Substitutions in a minibinder against an ArsR family regulator

The target is an ArsR family transcriptional regulator from Natrialbaceae.

Target sequence: MCGYPLVICMSQVHDELYEVVSNVQRRQLLFALLEDSPKPDSPEELDTPPDSTKSEESIRIEYRHVHLPKLDEQGFINWFPKMNYVEQGPKFDEVESTLELLAEHHKELAKVK

Starting binder sequence: NSIRERVREILDEAKRIARRISSPERRALAYEMIYDLERRLRNAGGDEDKYENLYYKAVLLRHMIRKLAQ

Computed backbone of the complex, before any changes:
């Protein structure tokens, strides 16, 4: 793990979460797992807006080859690619209250829209 | 843009809270992270997806700063 001079540490796992939430597919998967686990390992069921700059195939490729492996390696999810599902990972409990906070702000953002 | 305005409000609050961080090194880092998000907000160019991504980073950053300031 390289040094993180720009990272505010409460813990290493929260520093990792800070970078994770910048992508809509990663954060929406974590929100979905907070409500119900396990989930299919495809992005079509996530609460994400349409992205006119990317094809559906490009989105699926990025999800399976970038986002799911990243979240699995960091411990936020357990991904079972042969069984096509994801579940909460071993570090999920450490960030669960923070995810609840973010999910409540997600609801507040919907009111602004 | 109302998402943009919400991000601005969160970052302004984060700056007020960051003053209370007792560690000078952590306080400086908190300001650097806030300033980074402010630059990204200025450079977002009306892109609603960028404003939304910044919103979640800002909320999480403020939360982390609140914990450090306790």

All structures and binding effects here are computed rather than measured, so they may be mistaken.

Round 1. The starting design is the first baseline. Its Tyr56 lies against the target's Val21, Arg27, Phe31, His106 and Leu109 and hydrogen-bonds to His106. Should Y56L be kept? Result: No; it is predicted to weaken binding. Leucine reaches only Arg27 and His106, and hydrogen bonds from neighboring binder residues disappear. It is probably too small to replace the ring.

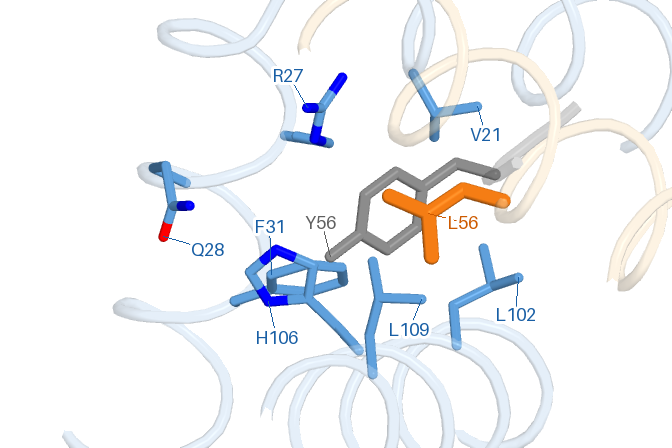
Y56L, with the old side chain in gray, the new one in orange, and target residues including Arg27, Phe31 and His106 in blue. These views use one predicted model apiece and draw its polar contacts as dashes; the discussion ignores those that don't recur across predictions.

Round 2. The binder's Lys67 rests on the target's Met10. How does K67M change binding? Result: Predicted binding stays about the same, and the baseline stands. Methionine finds no lasting contact, which suggests that the lysine's contact adds little.

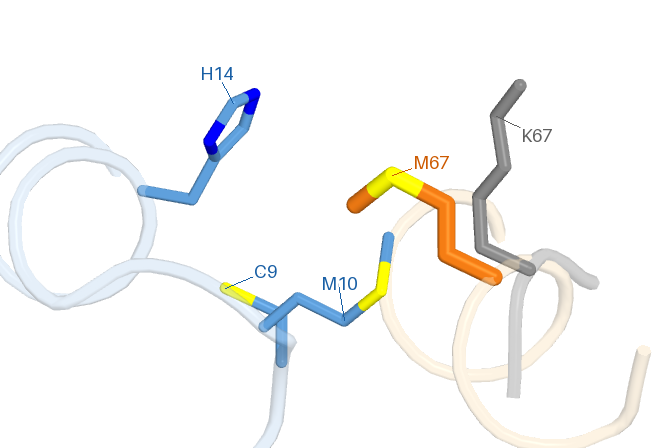
K67M beside the target's Cys9, Met10 and His14.

Round 3. The binder's Ile3 touches the target's Leu109 and Lys113, while its Ala30 has no stable partner. Its Glu52 forms salt bridges with the target's Arg27 and Lys113 and touches Leu109. Do I3Y, A30M and E52W together enhance affinity? Result: No, predicted affinity falls sharply. The binder can no longer be placed reliably on the target. Lost salt bridges or added bulk could be responsible, but no single substitution can be blamed.

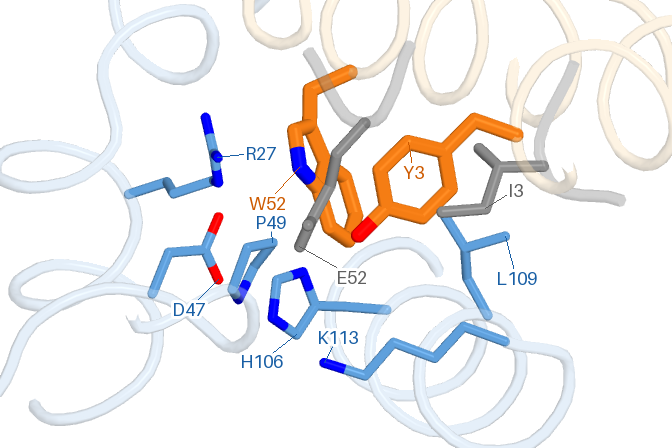
E52W and I3Y with the target's Arg27, Leu109 and Lys113.

Round 4. Leu37, on the binder's second helix, only grazes the target's Tyr18. Should L37M be adopted? Result: No; it is expected to undermine binding. Methionine sits more fully against Tyr18, but the binder's Lys57 loses its hydrogen bond to that residue's backbone. These contacts do not clearly explain the decline.

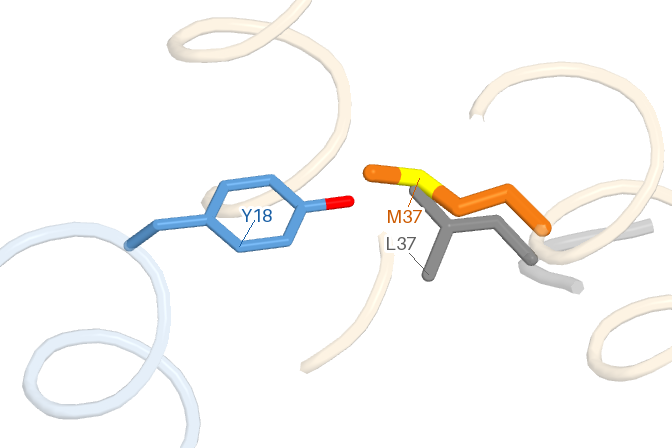
L37M next to the target's Tyr18.

Round 5. Asn53, on the binder's third helix, touches the target's Ser22 and hydrogen-bonds to both its backbone and Arg27. What does N53Q do to binding? Result: It severely erodes predicted binding. Glutamine still touches Ser22 but makes neither hydrogen bond, probably because its extra methylene moves the amide out of position.

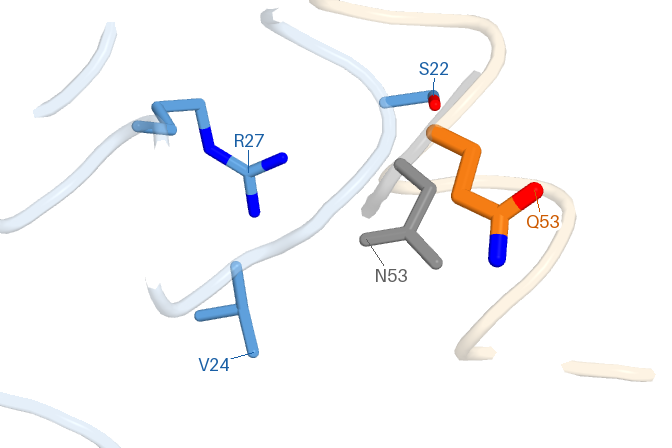
N53Q with the target's Ser22, Val24 and Arg27.

Round 6. The binder's Tyr55 lies against the target's His105 and Leu109 and hydrogen-bonds to the His105 backbone. Does Y55I raise affinity over the baseline? Result: No, predicted affinity is diminished. Isoleucine retains only Leu109, and the binder's Glu52 loses its salt bridge to the target's Arg27. A short, branched side chain apparently cannot reach His105.

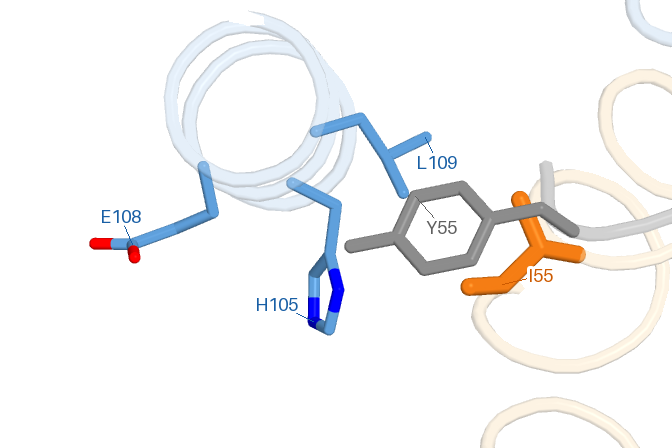
Y55I beside the target's His105, Glu108 and Leu109.

Round 7. Lys57, on the binder's third helix, touches the target's Tyr18 and Ser22, hydrogen-bonds to the Tyr18 backbone and forms a salt bridge with Glu19. Should K57F go forward? Result: No; it is predicted to weaken binding greatly. No dependable bound arrangement emerges, so there are no contacts to interpret. A rigid ring may be too bulky here.

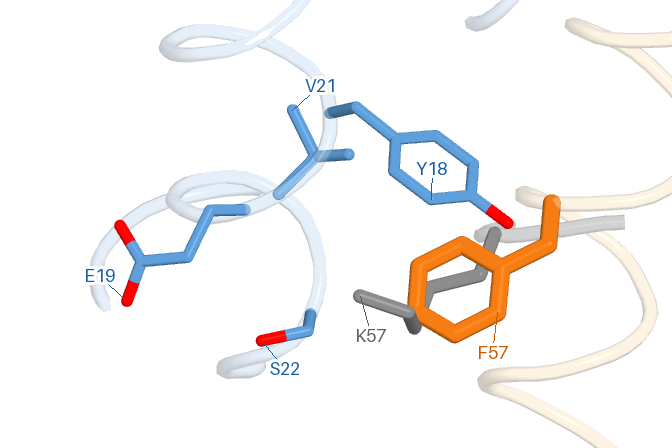
K57F with the target's Tyr18, Glu19 and Ser22.

Round 8. The baseline still has Lys57 against the target's Tyr18 and Ser22, paired with Glu19. How does K57E affect binding? Result: Modelled binding becomes much weaker. Glutamate keeps touching Tyr18 and Ser22 but loses the hydrogen bond and salt bridge. Its negative charge is probably repelled by Glu19.

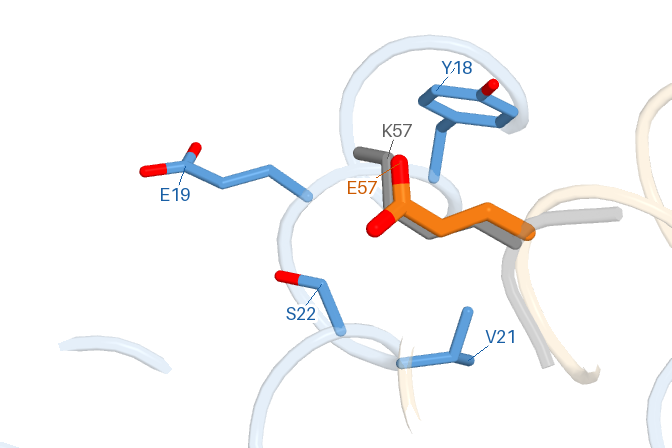
K57E with the target's Tyr18, Glu19 and Ser22.

Round 9. K57M replaces the same binder lysine, with its contacts to the target's Tyr18, Glu19 and Ser22. Does this variant show enhanced affinity? Result: Yes, predicted affinity is enhanced, and K57M enters the baseline. Methionine lies against Tyr18 and Ser22 without either of lysine's polar bonds. Elsewhere, the binder's Arg26 reaches the target's Ile8, and its Tyr55 gains a hydrogen bond to the target's His105 as its Arg62 loses one. The site seems to prefer a slim, flexible, uncharged chain, which would also explain why phenylalanine and glutamate fare poorly.

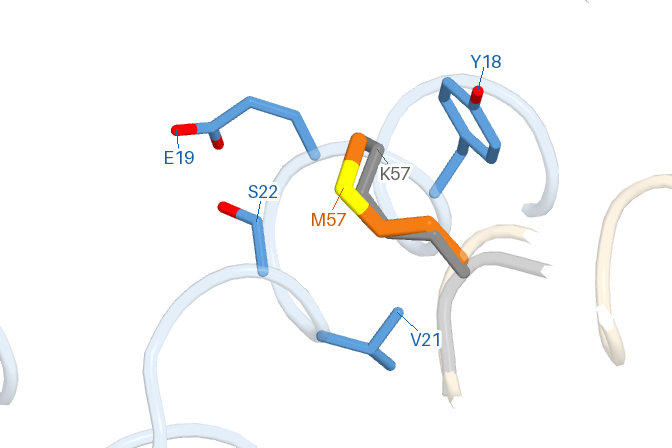
K57M with the target's Tyr18, Glu19 and Ser22.

Round 10. The binder's Leu61 makes only glancing contact with the target's Tyr18. Should L61S be kept? Result: No; it is predicted to reduce binding. Serine also just brushes Tyr18, while the binder's second helix loses contacts with the target's Leu6 and Ile8. Serine is small and a poor helix former, so it may unsettle the binder's own packing.

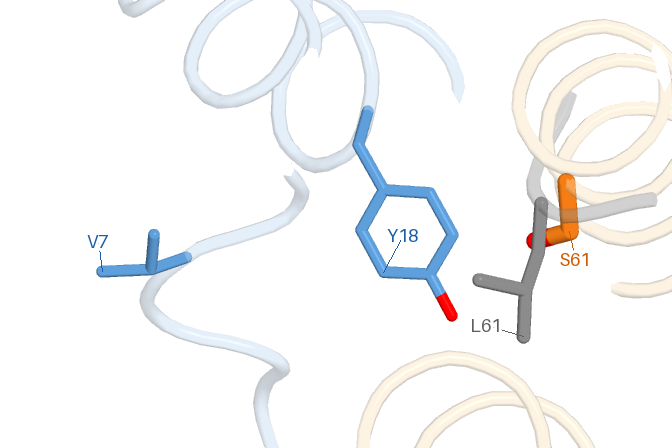
L61S near the target's Val7 and Tyr18.

Round 11. The binder's Asn53 still hydrogen-bonds to the target's Arg27 and Ser22 backbone. How does N53Q change binding with K57M in place? Result: It causes a large predicted loss. This time glutamine keeps the Ser22 bond, yet it again misses Arg27. Asparagine's length appears suited to engaging both partners at once.

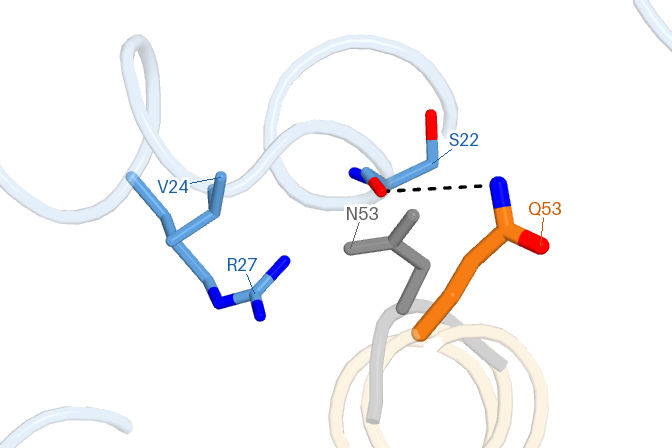
N53Q among the target's Ser22, Val24 and Arg27.

Round 12. Arg26, on the binder's second helix, leans on Ile8 in a target loop. Does R26L improve affinity? Result: No, predicted affinity is comparable, and the baseline keeps arginine. Leucine makes no persistent contact, so this link to Ile8 is probably dispensable.

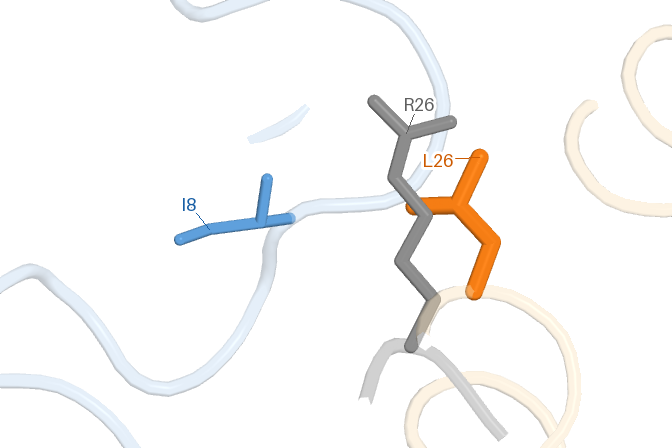
R26L beside the target's Ile8.

Round 13. The binder's Leu60 sits against the target's Leu17 and Tyr18. Should L60V be adopted? Result: It is optional; predicted binding is about unchanged, and the baseline stays as it is. Valine keeps Tyr18 and exchanges Leu17 for the target's Val21 and Leu102, apparently an even trade of hydrophobic contacts.

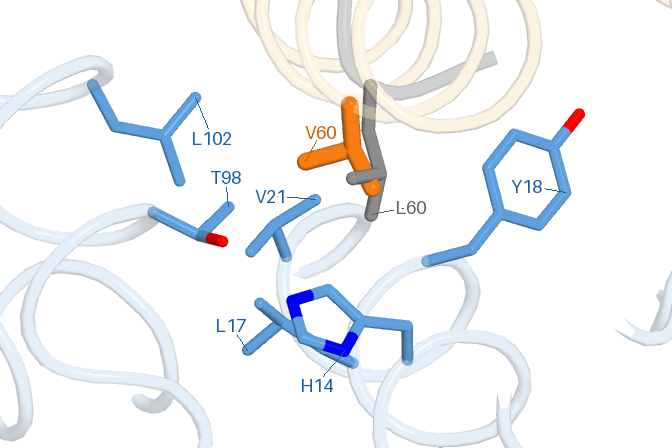
L60V with the target's Leu17, Tyr18, Val21 and Leu102.

Round 14. The binder's Met33 touches the target's Leu6 and Tyr18, while its His63 and Leu68 touch the target's Leu101 and Cys9, respectively. What do M33L, H63Q and L68Y together do to binding? Result: They erode predicted binding. Tyr68 adds a hydrogen bond to the Cys9 backbone and reaches the target's Met10, and Gln63 keeps Leu101, but Leu33 loses Tyr18. That loss may outweigh the gains, though the three effects cannot be separated.

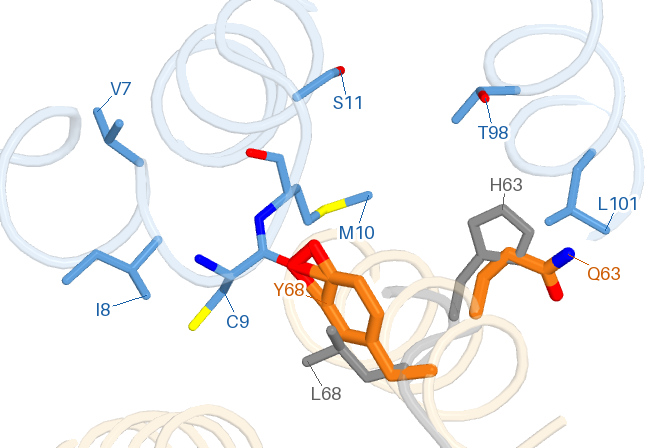
L68Y and H63Q with the target's Cys9, Met10, Thr98 and Leu101.

Round 15. On the binder's second helix, Leu29 and Leu37 meet the target's Leu6 and Tyr18, respectively, and Glu32 has no regular partner. Do L29F, E32R and L37M together enhance affinity? Result: No, computed affinity is diminished. Phe29 keeps Leu6, Arg32 finds no partner, and Met37 only skims Tyr18. L37M may contribute, given round 4, but it is not isolated here.

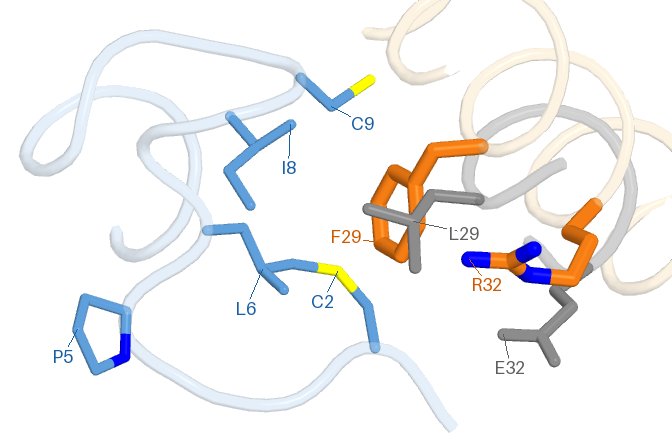
L29F and E32R near the target's Pro5, Leu6 and Ile8.

Round 16. The binder's Tyr56 now touches the target's Val21, Arg27, Phe31 and His106 and hydrogen-bonds to His106. Should Y56F go forward? Result: Yes; it is predicted to boost binding, and it joins K57M in the baseline. Phenylalanine gives up the hydrogen bond and lies against the target's Arg27, Phe31, His106 and Leu109. Taken with Y56L, this suggests that the ring is what matters, and that the hydroxyl may cost more to bury than its bond returns.

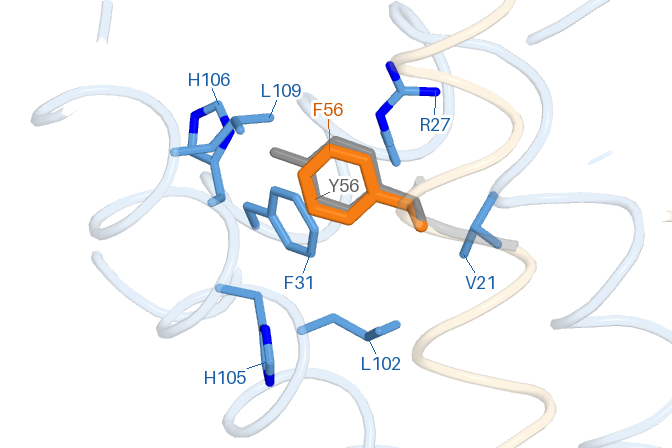
Y56F among the target's Arg27, Phe31, His106 and Leu109.

Round 17. The binder's Leu60 touches the target's Leu17 and Tyr18. Its Lys67 just brushes the target's Met10, on which its Leu68 rests. How do L60V, K67M and L68A together change binding? Result: They strengthen predicted binding, and all three are kept. Val60 meets the target's Tyr18, Val21 and Leu102, Met67 meets its Cys9 and His14, and Ala68 meets its Ile8 and Cys9. The smaller alanine may let the target's loop settle against the helix end. L60V and K67M were each neutral on earlier baselines, but L68A is never tested alone, so the credit belongs to the combination.

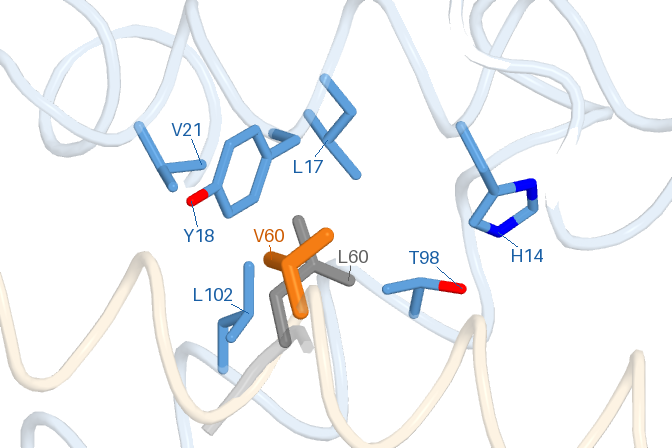
L60V amid the target's Leu17, Tyr18, Val21 and Leu102.

The best design carries Y56F, K57M, L60V, K67M and L68A. It is predicted to bind far better than the start, and its interface is modelled with confidence.

Final binder sequence: NSIRERVREILDEAKRIARRISSPERRALAYEMIYDLERRLRNAGGDEDKYENLYFMAVVLRHMIRMAAQ

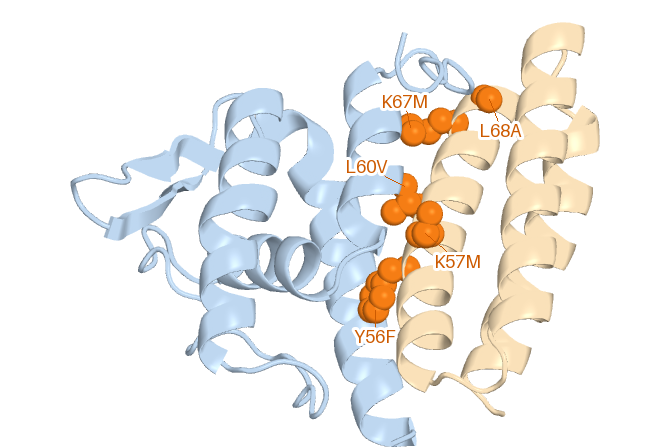
The final complex, with the target in pale blue, the binder in pale orange, and side chains that differ from the start as orange spheres.

The predictions favor a binder whose third helix carries the interface, with a largely hydrophobic face against the target's Tyr18, Val21, Phe31, Leu102, His105 and Leu109. On the binder, they favor aromatic rings at 55 and 56, with phenylalanine preferred at 56, and a flexible, neutral methionine at 57. Binder position 53 does best as asparagine, linking the target's Ser22 and Arg27. The binder's Glu52 also seems worth keeping for its salt bridges, although it is never changed alone. Its Val60, Met67 and Ala68 are favored as a set, while its second helix lends support at the target's Leu6, Ile8 and Tyr18.

The predictions argue against losing the binder's rings at 55 or 56, lengthening Asn53, or placing phenylalanine or a negative charge at 57. They also favor leaving its Leu37 and Leu61 alone, light as their contacts first appear. At binder positions 56 and 57, a well-fitting nonpolar side chain is predicted to be worth more than the polar bonds it replaces.